# Mutating a nanobody against a Nocardia hydrolase

The target is an alpha/beta fold hydrolase from Nocardia, possibly one domain of a larger protein: MRKIAVAGGSLPIHLHEGGSEVPMLVFLHYWGGSHRTFDPLADHLEYPGRMVTYDHRGWGESRTLPGPYDINQLAADAQCLLTELAPERFVLIGHSMGGKVAQLLAARRLPGLEGVVLIAPAPARPAVTAEGQRQLVHAYDDAAAVAGSLDQVLLHRPLPDALRERVIQDSLAGSVAAHEAWALDSIARDLTAIVPRIEVPVLVLAGEHDRVDPPQVLTEHLRPYIPTATLRIIPDTGHLSPLENPQALAAHIGRFVEAMSPLPR

The binder is a 117-residue nanobody, numbered sequentially along its chain, and it starts as: EVQLVESGGGLVQPGGSLRLSCVGSGRISSMDTLGWYRQAPGQEPEFLARISKSGKIGYADSVKGRFTISRDLAKSTVYLQMDYLKPEDTAVYYCNAERRSLSEEAWGQGTQVTVSS

Predicted complex (target, then binder):
Amino acid sequence: MRKIAVAGGSLPIHLHEGGSEVPMLVFLHYWGGSHRTFDPLADHLEYPGRMVTYDHRGWGESRTLPGPYDINQLAADAQCLLTELAPERFVLIGHSMGGKVAQLLAARRLPGLEGVVLIAPAPARPAVTAEGQRQLVHAYDDAAAVAGSLDQVLLHRPLPDALRERVIQDSLAGSVAAHEAWALDSIARDLTAIVPRIEVPVLVLAGEHDRVDPPQVLTEHLRPYIPTATLRIIPDTGHLSPLENPQALAAHIGRFVEAMSPLPR
Amino acid sequence: EVQLVESGGGLVQPGGSLRLSCVGSGRISSMDTLGWYRQAPGQEPEFLARISKSGKIGYADSVKGRFTISRDLAKSTVYLQMDYLKPEDTAVYYCNAERRSLSEEAWGQGTQVTVSS
Repeated sequence: MRKIAVAGGSLPIHLHEGGSEVPMLVFLHYWGGSHRTFDPLADHLEYPGRMVTYDHRGWGESRTLPGPYDINQLAADAQCLLTELAPERFVLIGHSMGGKVAQLLAARRLPGLEGVVLIAPAPARPAVTAEGQRQLVHAYDDAAAVAGSLDQVLLHRPLPDALRERVIQDSLAGSVAAHEAWALDSIARDLTAIVPRIEVPVLVLAGEHDRVDPPQVLTEHLRPYIPTATLRIIPDTGHLSPLENPQALAAHIGRFVEAMSPLPR
Repeated sequence: EVQLVESGGGLVQPGGSLRLSCVGSGRISSMDTLGWYRQAPGQEPEFLARISKSGKIGYADSVKGRFTISRDLAKSTVYLQMDYLKPEDTAVYYCNAERRSLSEEAWGQGTQVTVSS
């Protein structure tokens, strides 16, 4: 396991090795997830190139990194990773909170960025209500709270027991400060002034039955601000689409990346 | 559970060729990725090649054009054909099988390849 120097310590990363003829994929997990959130998707992608996953500052293997924990710091950590790995070509793949981090990072137009995939992203123009933020503050208080959030809000499709237990463990592995940085601040940040700077193709993958960031919200609060964005609806799928429907996500992501590399190997 | 056994290593002159085999017990066809790595003394393991369940292949830049991964699922075997070998290719070679979503990973015990200059 490789470690990247970041503000206040070291960020562990998981590099899945591969060829350099296709872009490196960099995955940014959701609020409550970990690098493991993308394992089913990675299995279905069967990607011949490099893939990088890691736990955000304040979560999982990165739990002990000090604050701040807002999306500016999370984007700075990702930029440190990209500077160290120095990929000639890469694609950002952000899920929910990680999608908002990906928007922020992509607007910086770093060399080598070729595309962005936003999976059920938190939108550029916030749609969260004060009641929604109050509910988020307590969503991961304990295992019962996480299970309730899964059953009532996050999932449309049930998960196998082993995967469900992994999700509960990952959600509880975040520090209180990391939980609060999203729920009380970063979810409500407005990125509409900066996301128009994104010049690379953007693929938005919306779960048909997503109760957190539904297709209508993404159509009204994200798509108008990113002219290059294409939105696709994933049928019969909720907010945790990497776990609920990894095959459909992999098909869309695969076609998206292949369009950037007209001679795939 | 998949168990892997490598064979085909040995001593070879620079410019020579070797073919490594990795025979798996169990259902290697159910694993998402089969691959080859190598490790020289005092070094981190180095990725060489992998083949996905659907047959998509990736190579490390250091071996592309010289090494070829293939498989025979009926024989539960993955191969690494190594051509134009160099002294720098001297290492223990390991095969690997992985299914990340279930945290399943198997490694062979390794086979020594020595390219004498």

The site of interest centers on two target loops, Glu17 to Glu21 and Glu46 to Gly49. Around them lie strand residues His16 and Met51, a helical stretch from Arg36 to Leu45, and helix residues Arg166 and Glu258. Acidic side chains are plentiful here.

Every structure and outcome below comes from a prediction model, with no experimental check. Each step mutates the current lead, initially the starting design, which has no well-defined position on the target.

## Step 1: S52R

Q: Binder Ser52, in CDR2, has no reliable contacts so far. Is the S52R variant predicted to hold onto the target as well as before?

A: No, it is predicted to hold less well, and the mutation is dropped. The binder still has no settled position, so contacts cannot explain the decline.

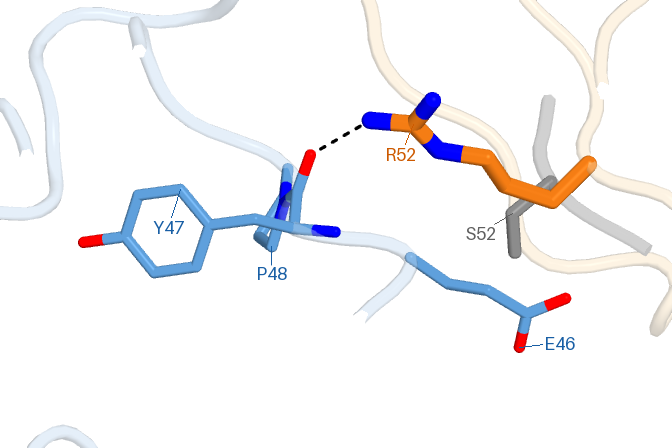
S52R near target Glu46, Tyr47 and Pro48, with the old side chain gray, the new one orange and target residues blue. In every panel, a dashed line is a polar contact in that particular model; the text follows the consensus of the predictions, so the two can differ.

## Step 2: E98L and R100K

Q: These mutations remove an acid from CDR3 and swap one base for another, at positions with no known partners yet. Should the variant bind worse than the current lead?

A: Yes, predicted binding is worse, and both are discarded. The docking stays uncertain, and neither can be blamed individually.

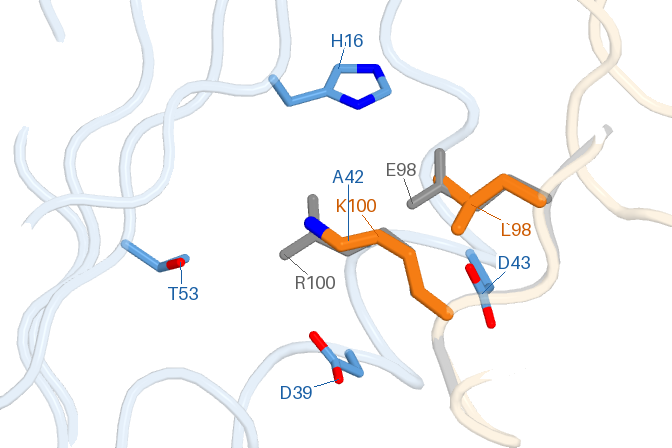
E98L and R100K with target His16, Asp39, Ala42, Asp43 and Thr53.

## Step 3: S54I

Q: Binder Ser54, a small polar CDR2 residue, also lacks established contacts. Is the S54I variant predicted to bind more strongly?

A: No, the prediction is weaker, so serine stays. No dependable interface emerges to show why.

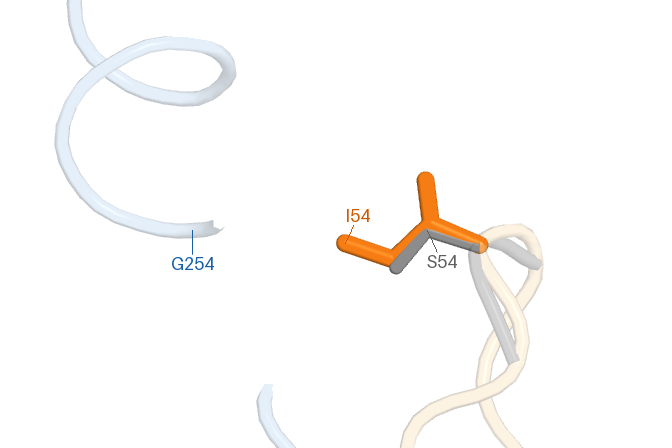
S54I near target Gly254, with the old binder laid onto the new pose.

## Step 4: S52T

Q: S52T adds a methyl group to the still unplaced binder Ser52 and keeps its hydroxyl. Does it bring about stronger predicted binding?

A: Yes, stronger binding is predicted, and this variant becomes the current lead. The binder now docks in a defined way, with Thr52 resting against target Glu46 and hydrogen bonding to it. Threonine probably suits a spot that needs a short polar group and a little packing surface, where the long arginine may fit poorly.

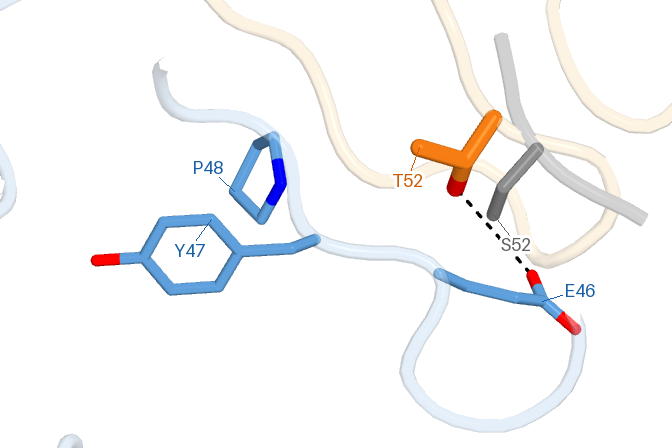
S52T beside target Glu46, Tyr47 and Pro48.

## Step 5: S54H and G58T

Q: In the current lead, binder Ser54 hydrogen bonds to target Glu46 through both side chain and backbone, while binder Gly58 grazes target Gly19 and Pro48. How do S54H and G58T change predicted binding?

A: They erode it badly and are dropped. The defined docking disappears. Histidine may disrupt the bonds to Glu46, or threonine may crowd the target loops, but this pair cannot separate the two.

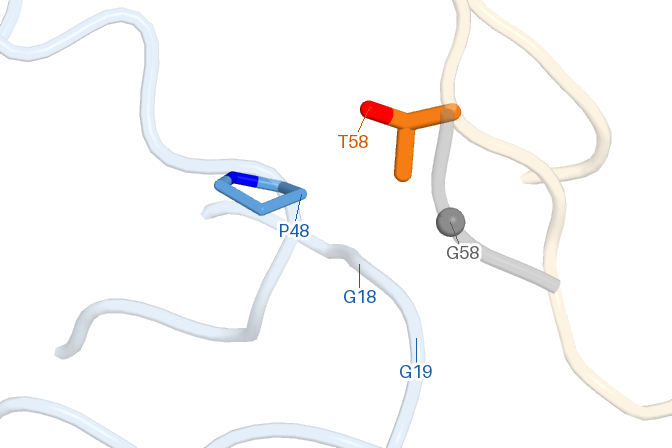
G58T beside target Gly18, Gly19 and Pro48.

## Step 6: R100Y and S101Y

Q: In CDR3, Arg100 hydrogen bonds to target His16 and lies against it and Ala42, while Ser101 hydrogen bonds to target Asp43. With R100Y and S101Y, is the binder expected to hold on as well?

A: Yes, just about as well in the model, so the current lead stands. Tyr100 covers target His16, Ala42, Asp43 and Met51, Tyr101 reaches target Pro40 and Leu163, and both make backbone hydrogen bonds to Asp43. The extra packing may be offset by the lost side-chain hydrogen bonds and by binder Arg50 leaving target Gly18.

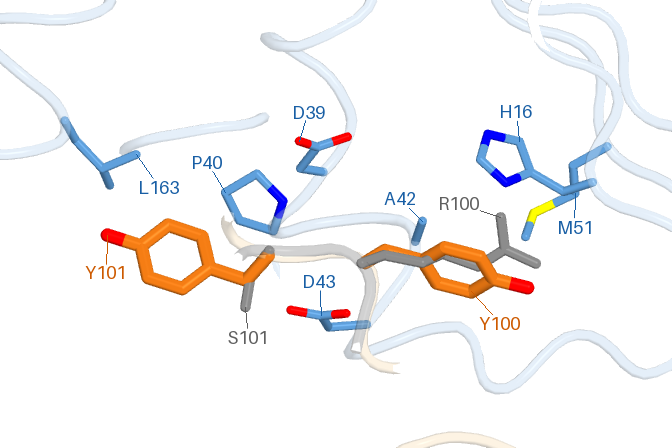
R100Y and S101Y with target His16, Asp39, Pro40, Ala42, Asp43, Met51 and Leu163.

## Step 7: G58P and S101R

Q: Binder Gly58 skims target Gly19 and Pro48, and binder Ser101 bonds to target Asp43. Should the variant with G58P and S101R bind worse?

A: Yes, far worse by prediction, and it is discarded. The model can no longer place the binder. Arginine looks a natural partner for Asp43, but proline could distort CDR2, and their effects are entangled here.

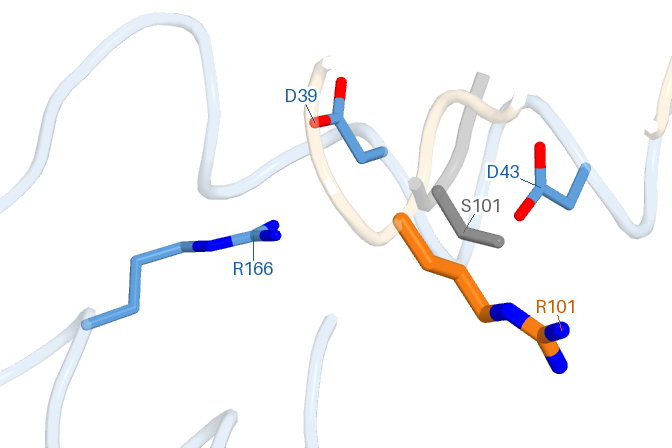
S101R near target Asp39, Asp43 and Arg166.

## Step 8: K56L

Q: Binder Lys56, in CDR2, leans on target Pro48. Is the K56L variant predicted to bind more strongly?

A: No, it appears comparable, and lysine stays. Leucine keeps the Pro48 contact and adds target Leu263 and Arg265, while binder Arg100 gains a salt bridge with target Asp39. The additions bring no net benefit, and either side chain seems to offer enough hydrocarbon for the proline ring.

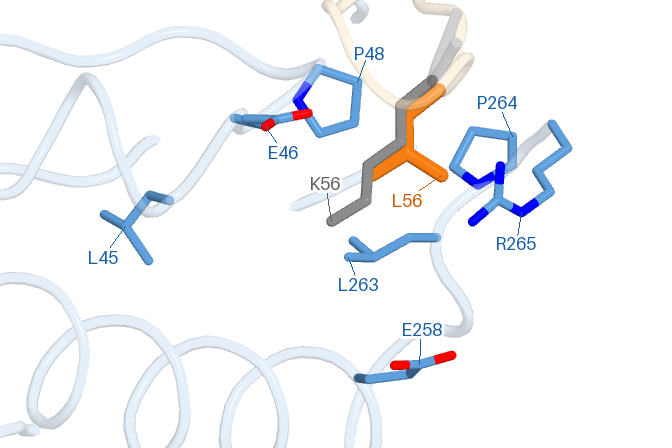
K56L with target Leu45, Glu46, Pro48, Glu258, Leu263, Pro264 and Arg265.

## Step 9: G58I

Q: G58I alone puts a branched side chain where binder Gly58 brushes target Gly19 and Pro48. Does it bring about stronger predicted binding?

A: No, predicted binding weakens sharply, the docking is lost, and glycine stays. Position 58 is enough by itself to undo the interface. Glycine's light contact probably reflects a close approach with no room for bulk, though its backbone flexibility may matter too.

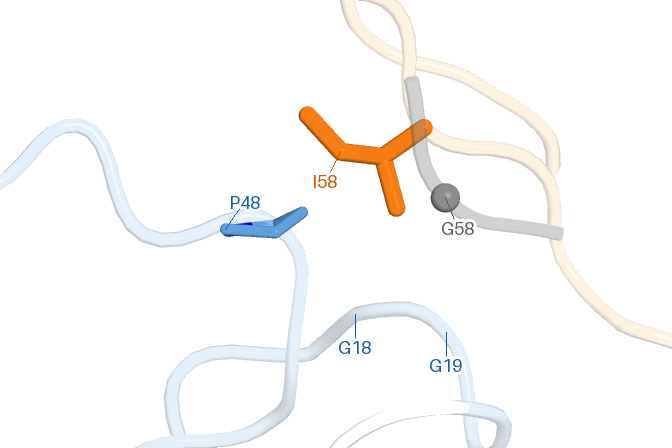
G58I beside target Gly18, Gly19 and Pro48.

## Step 10: I57V

Q: Binder Ile57, in CDR2, makes only glancing contact with target Pro48. How does shortening it with I57V change predicted binding?

A: It leaves the prediction about as is, and the mutation is not kept. Valine makes the same faint contact, suggesting that the missing carbon does little at the interface.

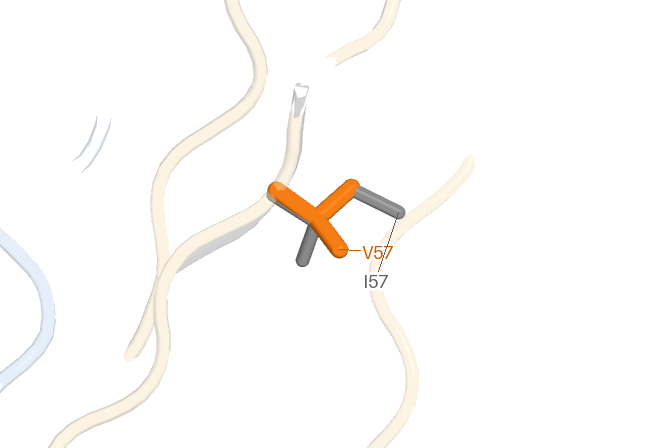
I57V, with no target residue close enough to be drawn.

## Step 11: K53N

Q: Binder Lys53, in CDR2, only just reaches target Glu46. Is the K53N variant expected to hold on as well as before?

A: Yes, the modelled hold is about equal, and the current lead is unchanged. Asn53 makes a backbone hydrogen bond to Glu46, while binder Arg50 loses touch with target Gly18. Lysine's charge seems dispensable despite the nearby acid.

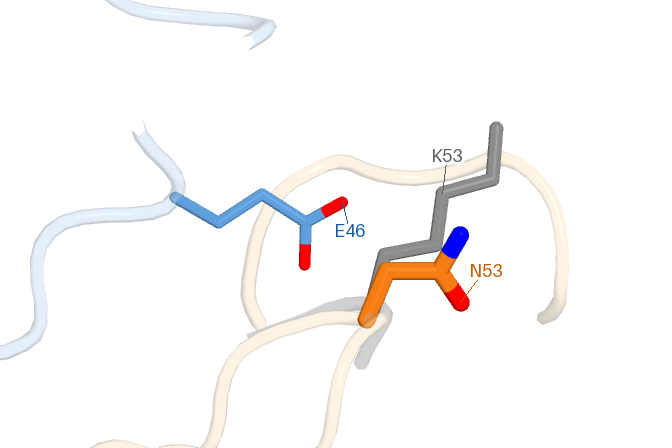
K53N near target Glu46.

## Step 12: K53L

Q: K53L makes the same binder lysine, at the fringe of target Glu46, hydrophobic. Should this variant bind worse?

A: No, predicted binding is about the same, and lysine again stays. Leucine hardly meets Glu46 either. Binder Arg50 gains a hydrogen bond to the backbone of target Tyr47, while binder Tyr37 loses contact with target Glu17. Position 53 appears tolerant, probably because its side chain is so little engaged.

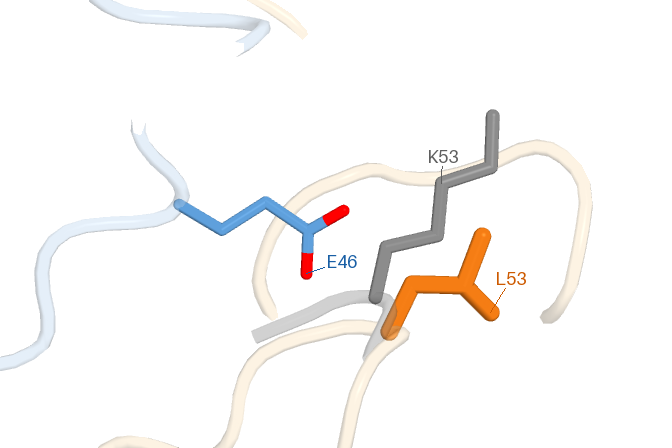
K53L near target Glu46.

## Step 13: I57L

Q: I57L moves the branch point of binder Ile57, which sits at the edge of target Pro48. Is the variant predicted to bind more strongly?

A: No, it appears to bind more weakly and is dropped. The slight Pro48 contact persists, so contacts do not explain this. Isoleucine and valine both branch at the beta carbon, which may help hold CDR2 in shape.

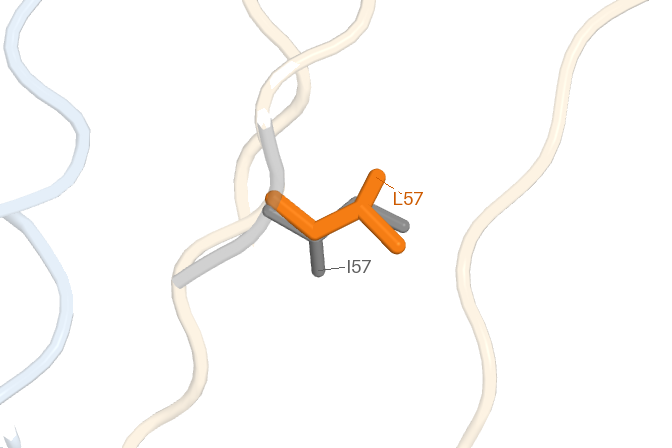
I57L, with no target residue near enough to be shown.

## Step 14: K56F and G58T

Q: Binder Lys56 rests on target Pro48, and binder Gly58 grazes that proline and target Gly19. Do K56F and G58T bring about stronger predicted binding?

A: No, predicted binding falls steeply, and neither is kept. The binder again has no stable placement, as in every variant that replaces Gly58. Threonine is therefore the likelier cause, although phenylalanine is not tested alone.

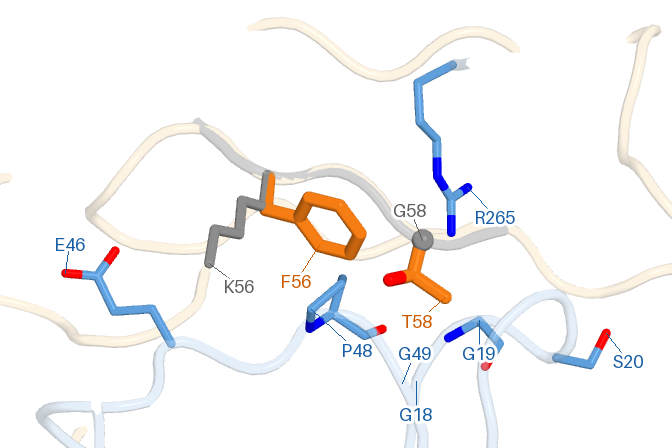
K56F and G58T laid onto the earlier design's pose, with target Gly18, Gly19, Ser20, Glu46, Pro48, Gly49 and Arg265.

## Step 15: T33R and R100F

Q: Binder Thr33, in CDR1, has no lasting target contact, while binder Arg100 bonds to target His16 and sits against it and Ala42. How do T33R and R100F change predicted binding?

A: They give it a large boost, and this variant becomes the current lead. Arg33 hydrogen bonds to the backbones of target Glu17, Tyr47 and Gly49. Phe100 spreads over target His16, Asp39, Ala42, Asp43 and Met51, with a backbone hydrogen bond to Asp43. Binder Thr52 gains contact with target Pro48, while binder Arg50 gives up Pro48 and Gly18.

Arginine's long reach and multiple donors plausibly tie the two target loops together, while the ring covers a partly nonpolar patch. The gain cannot be divided between them.

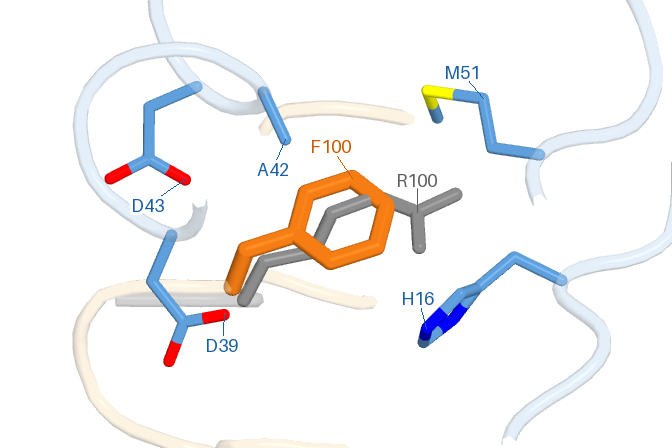
R100F against target His16, Asp39, Ala42, Asp43 and Met51.

## Step 16: F100S

Q: F100S removes the binder ring that spans the target patch around His16, Ala42 and Met51. Is the variant expected to hold on as well as before?

A: No, it is predicted to hold far less well, so phenylalanine stays. Serine only brushes target Asp39 and Asp43, and binder Ser101 loses a backbone hydrogen bond to target Arg166. A new bond from binder Lys56 to the backbone of target Leu45 does not compensate. Even with Arg33 present, position 100 seems to need enough bulk to cover this patch.

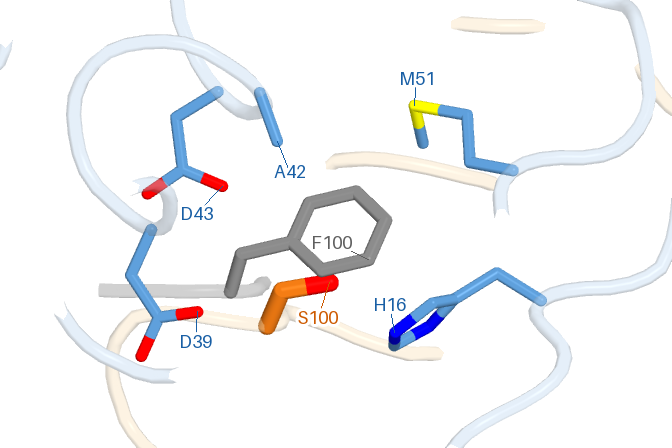
F100S with target His16, Asp39, Ala42, Asp43 and Met51.

## Step 17: D32N

Q: Binder Asp32, in CDR1, lies against target Asp43, placing two negative charges close together. Should the D32N variant bind worse?

A: No, it should bind better according to the model, and it becomes the current lead. Asn32 keeps the contact and hydrogen bonds to the backbone of Asp43. Binder Thr52 also picks up contact with target Tyr47 and a hydrogen bond to Glu46, as seen in step 4. The amide likely relieves repulsion and supplies a donor with almost no change in shape.

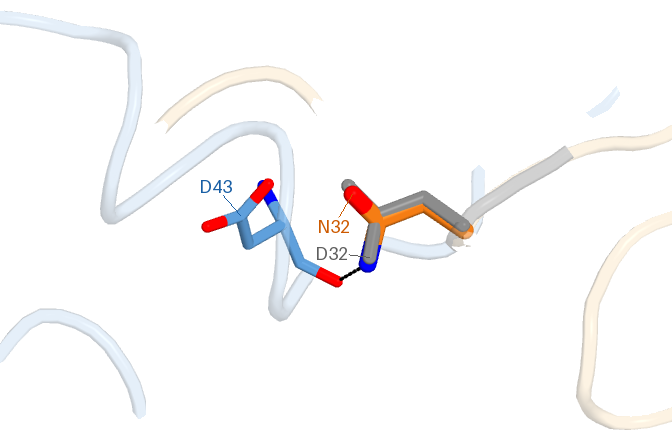
D32N beside target Asp43.

## The final design

The best design carries D32N, T33R, S52T and R100F: EVQLVESGGGLVQPGGSLRLSCVGSGRISSMNRLGWYRQAPGQEPEFLARITKSGKIGYADSVKGRFTISRDLAKSTVYLQMDYLKPEDTAVYYCNAERFSLSEEAWGQGTQVTVSS

It is predicted to bind far better than the start, and the model is confident of its interface.

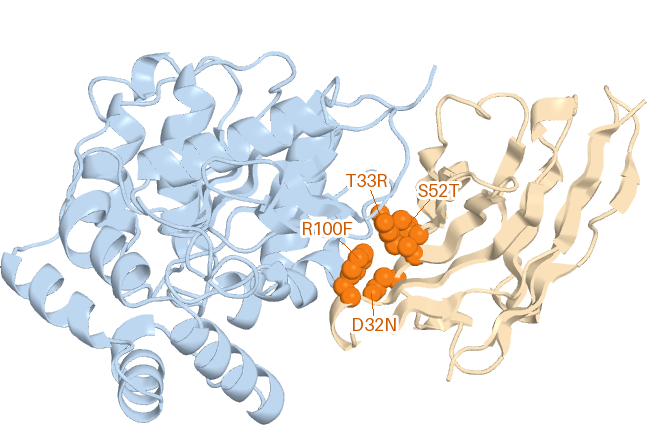
The final complex, with the target pale blue, the binder pale orange and side chains that differ from the start as orange spheres.

## What this target wants from a binder

The predictions favor hydrogen bonding around the target's acids and exposed backbone. Short hydroxyl side chains suit CDR2, where Thr52 and Ser54 engage target Glu46. In CDR1, the favored design has a neutral amide at 32 beside target Asp43 and an arginine at 33 bridging the two loops. CDR3 appears to need a large side chain at 100, with phenylalanine covering target His16, Ala42 and Met51 in the best design, while Ser101 bonds to Asp43.

Other modelled contacts, mostly untested by mutation, support this core. Binder Tyr37, Phe47 and Arg50 meet target Glu17, binder Tyr59 and Asp61 bond to target Ser20, and binder Ser103 bonds to target Arg36. Binder Lys64 and Lys56 form salt bridges with target Glu21 and Glu258, respectively.

Binder position 53 looks tolerant, 56 accepts leucine, and 57 does best with isoleucine or valine. The predictions argue against arginine at 52, isoleucine at 54, an acid at 32, a small residue at 100, and replacing Gly58 where CDR2 passes close to the target loops.